# Fitting an antibody to a bacterial repressor

How do you bind a surface where greasy side chains sit beside positive charges? On this repressor from Enterobacterales, a largely helical site mixes phenylalanines, alanines and a leucine with a lysine and an arginine. A binder has to cover the nonpolar parts while giving polar groups something in return for the water they lose.

The target, possibly one domain of the full protein: MYKEDAIKFFGSKSKLAAAANVSRPSVTRWGKIIPKLRAMELAALTNGALQYEAGLYAAQDNGGTEEELNHENQSSD

The starting antibody Fv: VH: EVQLLESGGGLVQPGGSLRLSCAASGFTFDDYDMNWVRQAPGKGLEWVSSIQWDEGPTYYADSLKGRFTISRDNSKNTLYLQMNSLRAEDTAVYYCAREDGLGLDIWGQGTLVTVSS VL: QSVLTQPPSASGTPGQRVTISCTGTSSDVTVINFVSWYQQLPGTAPKLLIYGVSNRPSGVPNRFSGSKSGTSASLAISGLRSEDFADYYCGTLIFVTQVMVFGGGTRLEIK

Here is the predicted structure of the unmutated complex.
Amino acid sequence: MYKEDAIKFFGSKSKLAAAANVSRPSVTRWGKIIPKLRAMELAALTNGALQYEAGLYAAQDNGGTEEELNHENQSSD
Amino acid sequence: EVQLLESGGGLVQPGGSLRLSCAASGFTFDDYDMNWVRQAPGKGLEWVSSIQWDEGPTYYADSLKGRFTISRDNSKNTLYLQMNSLRAEDTAVYYCAREDGLGLDIWGQGTLVTVSS
Amino acid sequence: QSVLTQPPSASGTPGQRVTISCTGTSSDVTVINFVSWYQQLPGTAPKLLIYGVSNRPSGVPNRFSGSKSGTSASLAISGLRSEDFADYYCGTLIFVTQVMVFGGGTRLEIK
């Protein structure tokens, strides 16, 4: 799931952050591709309107814990 | 203290125009999308319009048919609703509301608009 | 046709638990995934109780809770008090059009 597609679907970074239950800085820190767990959740929440494309994560995911560790901040404190 | 204060309501004849204002204080106004919501006497809530934080995209309920224009002036911490071609069905309390977390987390006290001949 | 449907009324007794439903149209089950709940006390502006189905803003007591199942979201109020007499609205943002919609509201009476 590409971050720019999700921003366009929800209407803004702020709305994407709210939908993903993360902070706005977390969305800003995400790379081009939304972290795997959040992408799966957003695909389910949008009934597939935003697609989880397993191929984007399969090439990345041989050591894929780094994106969870570095980019994900849970919903705001 | 976070506050929203609406003003500009009153009595207006059908076909007339009215401009509502909403003064925001106690928060960084240009970090938030803003909304107008109305409630006719004895009726439920009806969303009217929204505007993004950056004075950018605006959205409207289909029932308005282009008669209303939302705007904001971030330098004055103020939200506006220009209402034209007013009809009796537009009679309502108009609320200014801040959007956060995909909900409307702060509301003004409302300003009454009465459209009557 | 309403996108969100609520019962027009509900009732409960002091100290008990009540639930208020908000049902999305069957063609788009996603509308309930981003539901917020609002309380409107008589003669006052609405107040946010719940956002994103189940999140409470700061200052909202934990006796207010939200959930969803299937095509419905629910607001639960436990330990009912006389001050809970109000109208309750669900609302959601429809992303494809960027319009917000509300349910018709539910008047909660405390017997």

Binder residues are labelled VH or VL and numbered sequentially along each chain; unlabelled residues belong to the target. All structures and outcomes here are computed predictions rather than measurements.

At the start, VH D33 and VH E99 form salt bridges with K15, while VL loops cover F9, F10 and L45. Each trial alters the baseline, the best design so far, and its changes are kept only if they improve on it.

## 1. VH 32 and VL 33

We change Y to W at VH position 32 and N to F at VL position 33. The tyrosine grazes R24, while the asparagine rests against L45 and hydrogen-bonds to its backbone.

The pair makes predicted binding much weaker, with no reliable placement on the target. Phenylalanine's side chain cannot supply that hydrogen bond, though either change could be responsible.

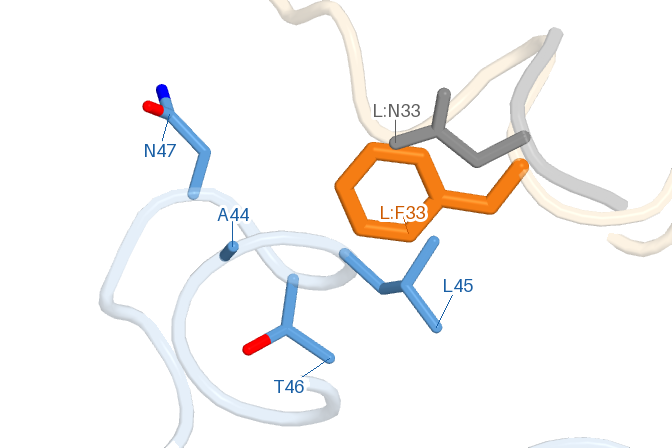
N to F at VL position 33, overlaid on the baseline pose, with the old side chain gray, the new one orange and target A44, L45, T46 and N47 blue. The close-ups each come from a single predicted structure, whose polar contacts are dashed; the text follows the consensus of the predictions, so the two can differ.

## 2. VH 31 and VL 95

This trial changes D to W at VH position 31, which brushes R24, and F to I at VL position 95, which lies against F9 and F10.

With both changes, binding would probably be badly compromised. No clear pose emerges. Losing either an acid near arginine or a ring beside two other rings could be costly.

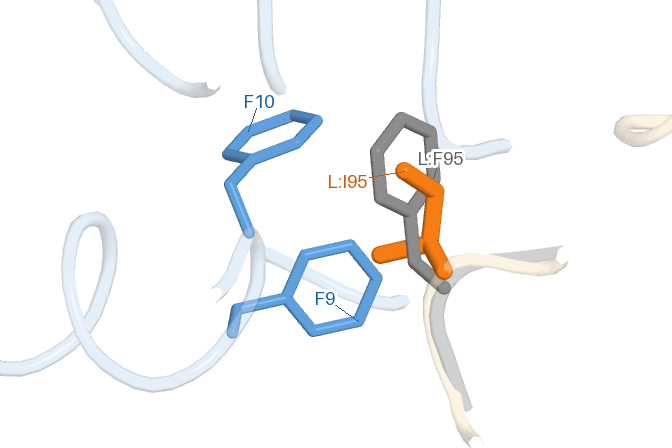
F to I at VL position 95, with target F9 and F10.

## 3. VH 102

The change is L to I at VH position 102, where leucine touches K15, A18 and A19.

Under this change, the interface is predicted to become far weaker, and the pose is uncertain. Isoleucine is the same size but branches nearer the backbone, so shape probably matters here.

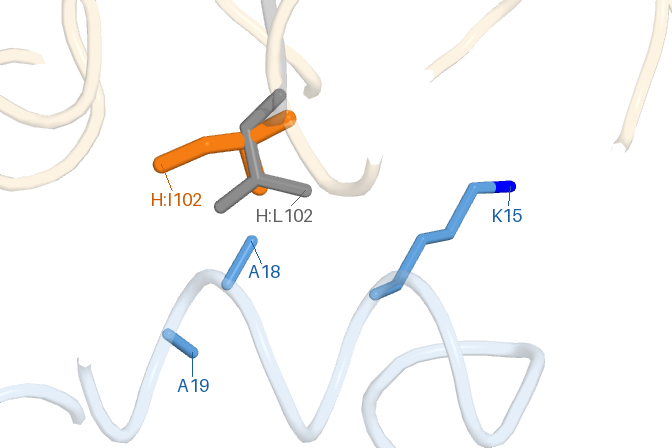
L to I at VH position 102, with target K15, A18 and A19.

## 4. VL 95

Changing F to P at VL position 95 replaces the ring that meets F9 and F10.

For this change, predicted binding is much lower, and the complex has no dependable arrangement. Proline offers less surface and restricts the backbone, either of which might spoil the fit.

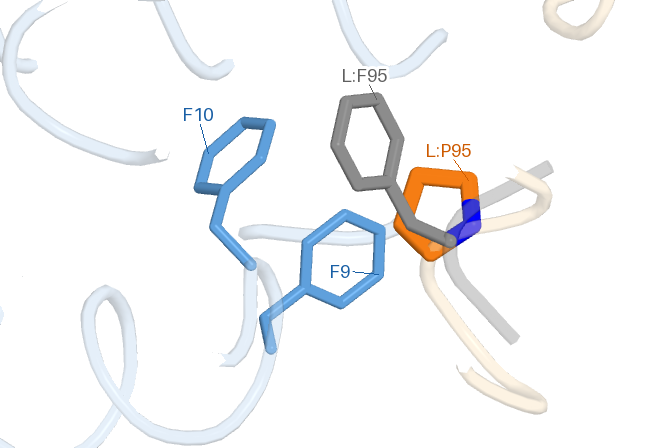
F to P at VL position 95, with target F9 and F10.

## 5. VH 52 and VH 57

We change Q to L at VH position 52 and P to S at VH position 57. The glutamine hydrogen-bonds to the G11 backbone; the proline has no lasting target contact.

The mutant's predicted binding is diminished. Leucine only skims G11 and K15, and serine stays unengaged. A hydrogen bond seems to be lost with little packing in return, though removing proline may also matter.

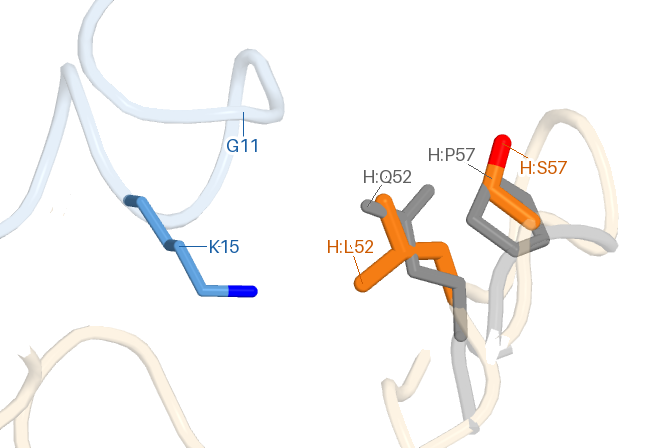
Q to L at VH position 52 and P to S at VH position 57, with target G11 and K15.

## 6. VL 34 and VL 93

Here we change F to L at VL position 34, which spans F10, A19 and L45, and L to F at VL position 93, which touches K15.

Together they make modelled binding weaker. VL L34 reaches only L45, while VL F93 still meets K15. VL Q98 shifts its backbone hydrogen bond from F10 to F9, and VH Q52 picks up S12. Poorer coverage of the nonpolar patch is a plausible cause.

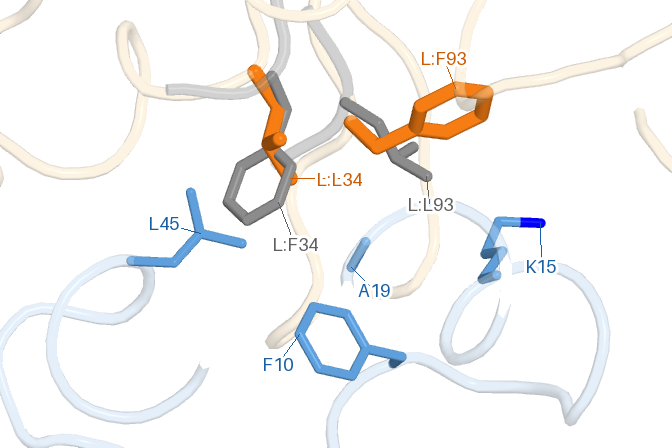
F to L at VL position 34 and L to F at VL position 93, with target F10, K15, A19 and L45.

## 7. VL 95

The change is F to L at VL position 95, the contact with F9 and F10.

If it were made, binding would probably be severely compromised. Leucine still touches both rings, although VL F34 loses A19. Hydrophobic contact alone appears insufficient: phenylalanine's broad, flat face may seat the binder better.

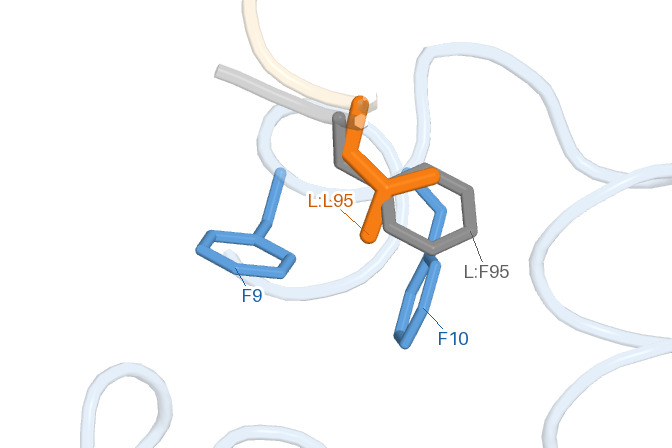
F to L at VL position 95, with target F9 and F10.

## 8. VL 30

We change T to V at VL position 30, where threonine sits against T46 and N47.

Under this change, the interface is expected to become stronger, and the variant becomes the baseline. Valine keeps only the T46 contact. Swapping a hydroxyl for a methyl may make this position cheaper to bury while preserving its shape.

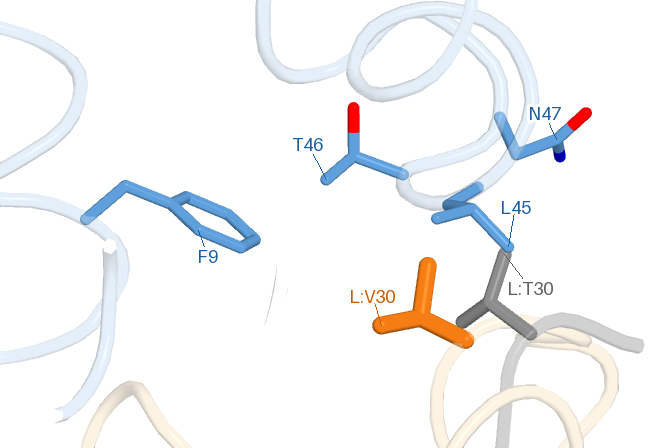
T to V at VL position 30, with target F9, L45, T46 and N47.

## 9. VH 52 and VH 53

This trial changes Q to Y at VH position 52 and W to L at VH position 53. Glutamine hydrogen-bonds to the G11 backbone; tryptophan hydrogen-bonds to S14 and leans on R24.

For this pair, predicted binding is higher, so both join the baseline. Tyrosine lies against K15, which VL Q98 no longer touches, and leucine retains R24. Both hydrogen bonds disappear, so better packing may outweigh them, though neither change can take sole credit.

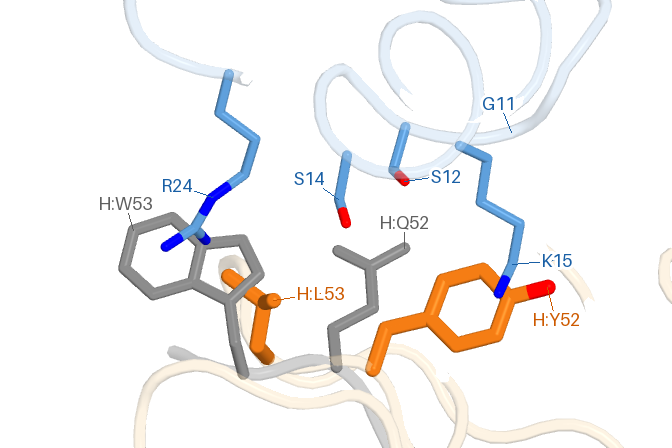
Q to Y at VH position 52 and W to L at VH position 53, with target G11, S12, S14, K15 and R24.

## 10. VH 53 and VL 95

We change L to W at VH position 53, beside R24, and F to Y at VL position 95, against F9 and F10.

The mutant's modelled binding is sharply diminished, with no trustworthy pose. Earlier baselines accommodate this tryptophan, so suspicion falls on tyrosine's hydroxyl entering a nonpolar patch, but that change is not tested alone.

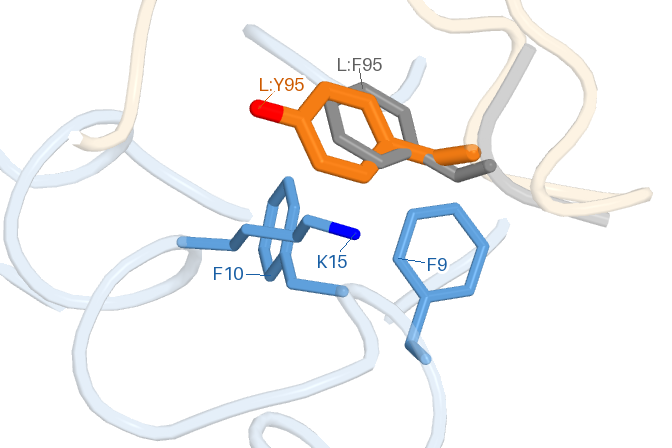
F to Y at VL position 95, with target F9, F10 and K15.

## 11. VL 34 and VL 95

The changes are F to L at VL position 34 and F to G at VL position 95. Between them, these rings cover F9, F10, A19 and L45.

Replacing them makes predicted binding far weaker and leaves the pose unresolved. Too little side chain probably remains to cover the patch.

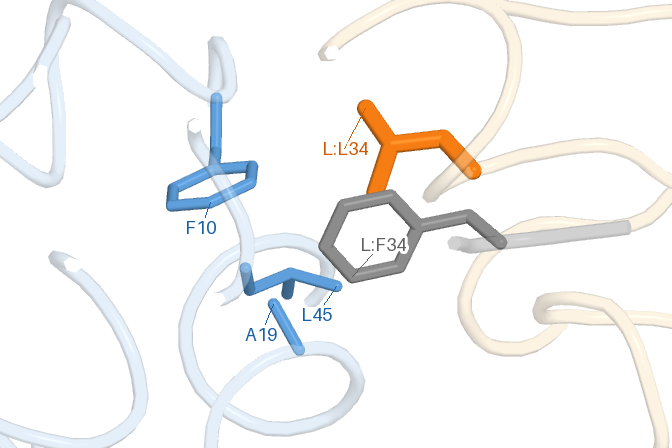
F to L at VL position 34, with target F10, A19 and L45.

## 12. VL 55 and VL 93

We change N to R at VL position 55, which has no persistent target contact, and L to I at VL position 93, which rests on K15.

With both made, binding would probably be about the same, so the baseline stays. Arginine touches and hydrogen-bonds to N21, while isoleucine hardly reaches K15. Contacts form elsewhere with F9, G11 and N47, but VH L53 loses R24. Gains and losses may cancel.

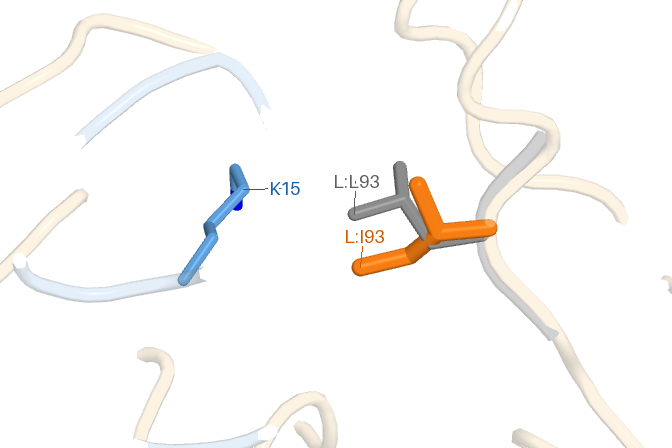
L to I at VL position 93, with target K15.

## 13. VL 55 and VL 100

Now N to R at VL position 55 comes with M to W at VL position 100. Neither old residue consistently touches the target.

Under these changes, the computed interface becomes stronger, and both are kept. Arginine lies against N21, while tryptophan makes no stable target contact. The added reach may help, or tryptophan may support nearby loops; their contributions cannot be separated.

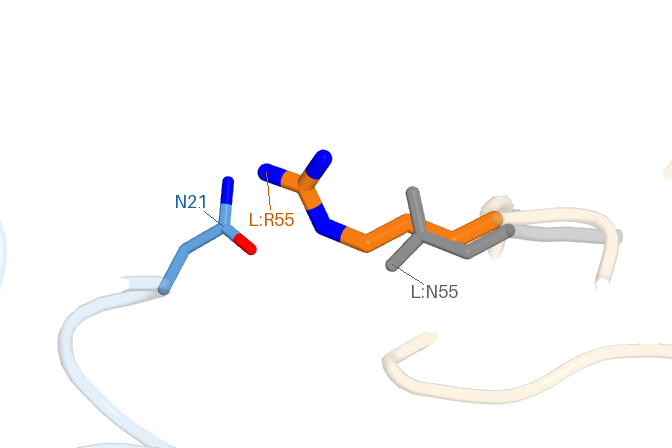
N to R at VL position 55, with target N21.

## 14. VL 34 and VL 95

We change F to S at VL position 34, which contacts F10, A19 and L45, and F to L at VL position 95, which contacts F9 and F10.

For this pair, expected binding is much lower, with no convincing pose. The leucine alone is costly in trial 7, and a small, polar serine is unlikely to compensate.

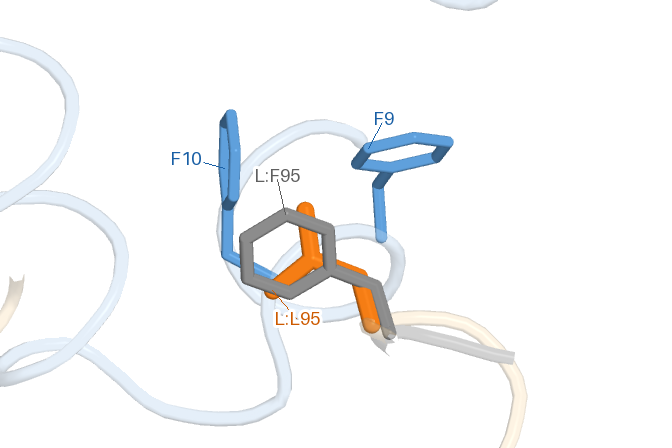
F to L at VL position 95, overlaid on the baseline pose, with target F9 and F10.

## 15. VL 33

The change is N to L at VL position 33, where asparagine touches L45 and hydrogen-bonds to its backbone.

The mutant's predicted binding is reduced. Leucine meets F9 and T46 instead, while VL V29 loses N47, VL V30 loses T46 and VL F34 loses F10. The hydrogen bond probably helps position the whole loop.

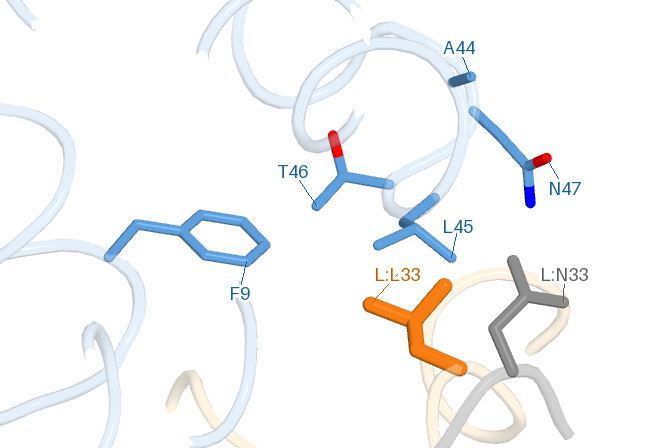
N to L at VL position 33, with target F9, A44, L45, T46 and N47.

## 16. VH 102 and VL 33

We change L to V at VH position 102, against K15, A18 and A19, and N to K at VL position 33, the backbone partner of L45.

The pair makes computed binding much weaker. Lysine hydrogen-bonds to the backbones of A44 and L45, but valine merely brushes A18. VL F34 loses F10 and VL R55 loses N21, though VH Y52 gains G11. Lost packing likely outweighs the extra bond, and either change could contribute.

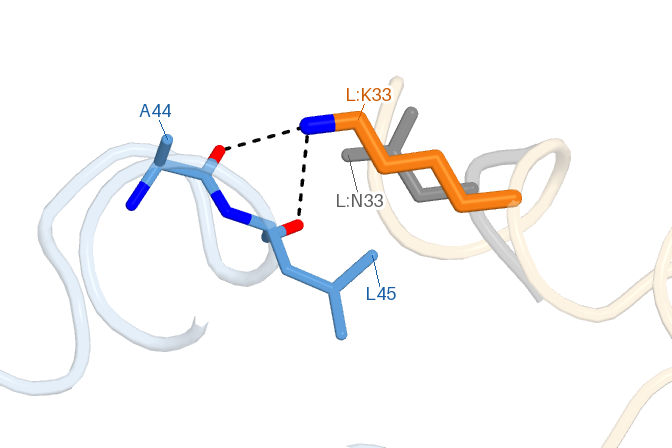
N to K at VL position 33, with target A44 and L45.

## 17. VL 29

This trial changes V to L at VL position 29, where valine touches N47.

If it were made, binding would probably be little affected, so valine stays. Leucine makes no regular target contact, suggesting that this contact contributes little.

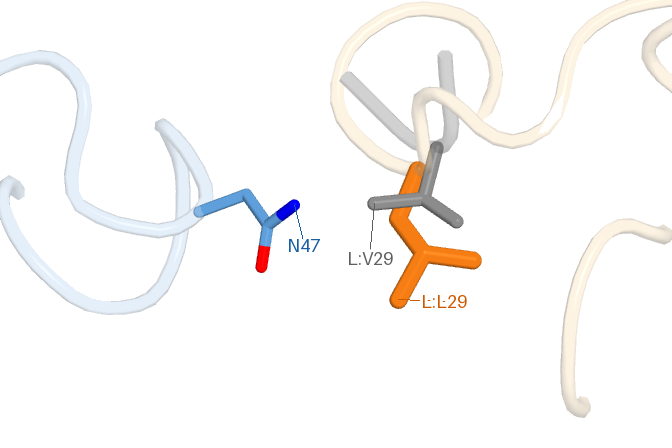
V to L at VL position 29, with target N47.

## What this target wants

The best design overall: VH: EVQLLESGGGLVQPGGSLRLSCAASGFTFDDYDMNWVRQAPGKGLEWVSSIYLDEGPTYYADSLKGRFTISRDNSKNTLYLQMNSLRAEDTAVYYCAREDGLGLDIWGQGTLVTVSS VL: QSVLTQPPSASGTPGQRVTISCTGTSSDVVVINFVSWYQQLPGTAPKLLIYGVSRRPSGVPNRFSGSKSGTSASLAISGLRSEDFADYYCGTLIFVTQVWVFGGGTRLEIK

It carries Q to Y at VH position 52, W to L at VH position 53, T to V at VL position 30, N to R at VL position 55 and M to W at VL position 100. Its interface is confidently modelled, and its predicted binding is far better than at the start.

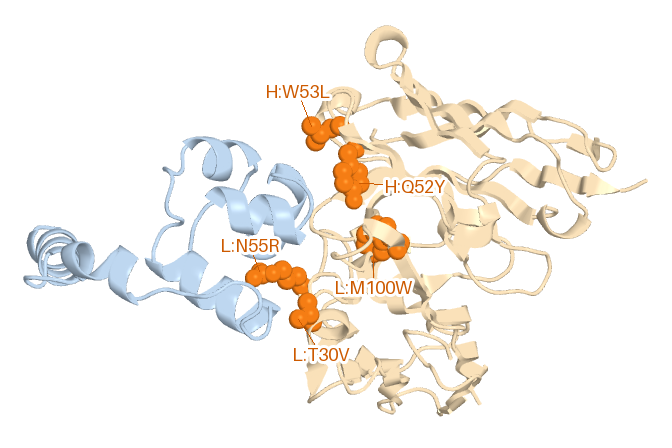
The final complex, with the target pale blue, the binder pale orange and side chains that differ from the start as orange spheres.

The predictions favor phenylalanines at VL 95 and VL 34 to cover F9, F10, A19 and L45. The evidence is strongest at VL 95, where even leucine is very costly; VL 34 is only changed in pairs. They also favor leucine at VH 102, against K15, A18 and A19, and asparagine at VL 33 for the L45 backbone.

The target's charges are met by acids and packing together. K15 pairs with VH D33 and VH E99, neither of which is varied, and touches VH Y52 and VL L93. R24 pairs with VH D31 and touches VH L53. At the edges, the predictions favor a small nonpolar valine at VL 30 and, in combination with VL W100, a long arginine at VL 55.

They argue against shrinking the two phenylalanines or making them polar, putting beta-branched residues at VH 102, and trading the VL 33 hydrogen bond for a greasy side chain.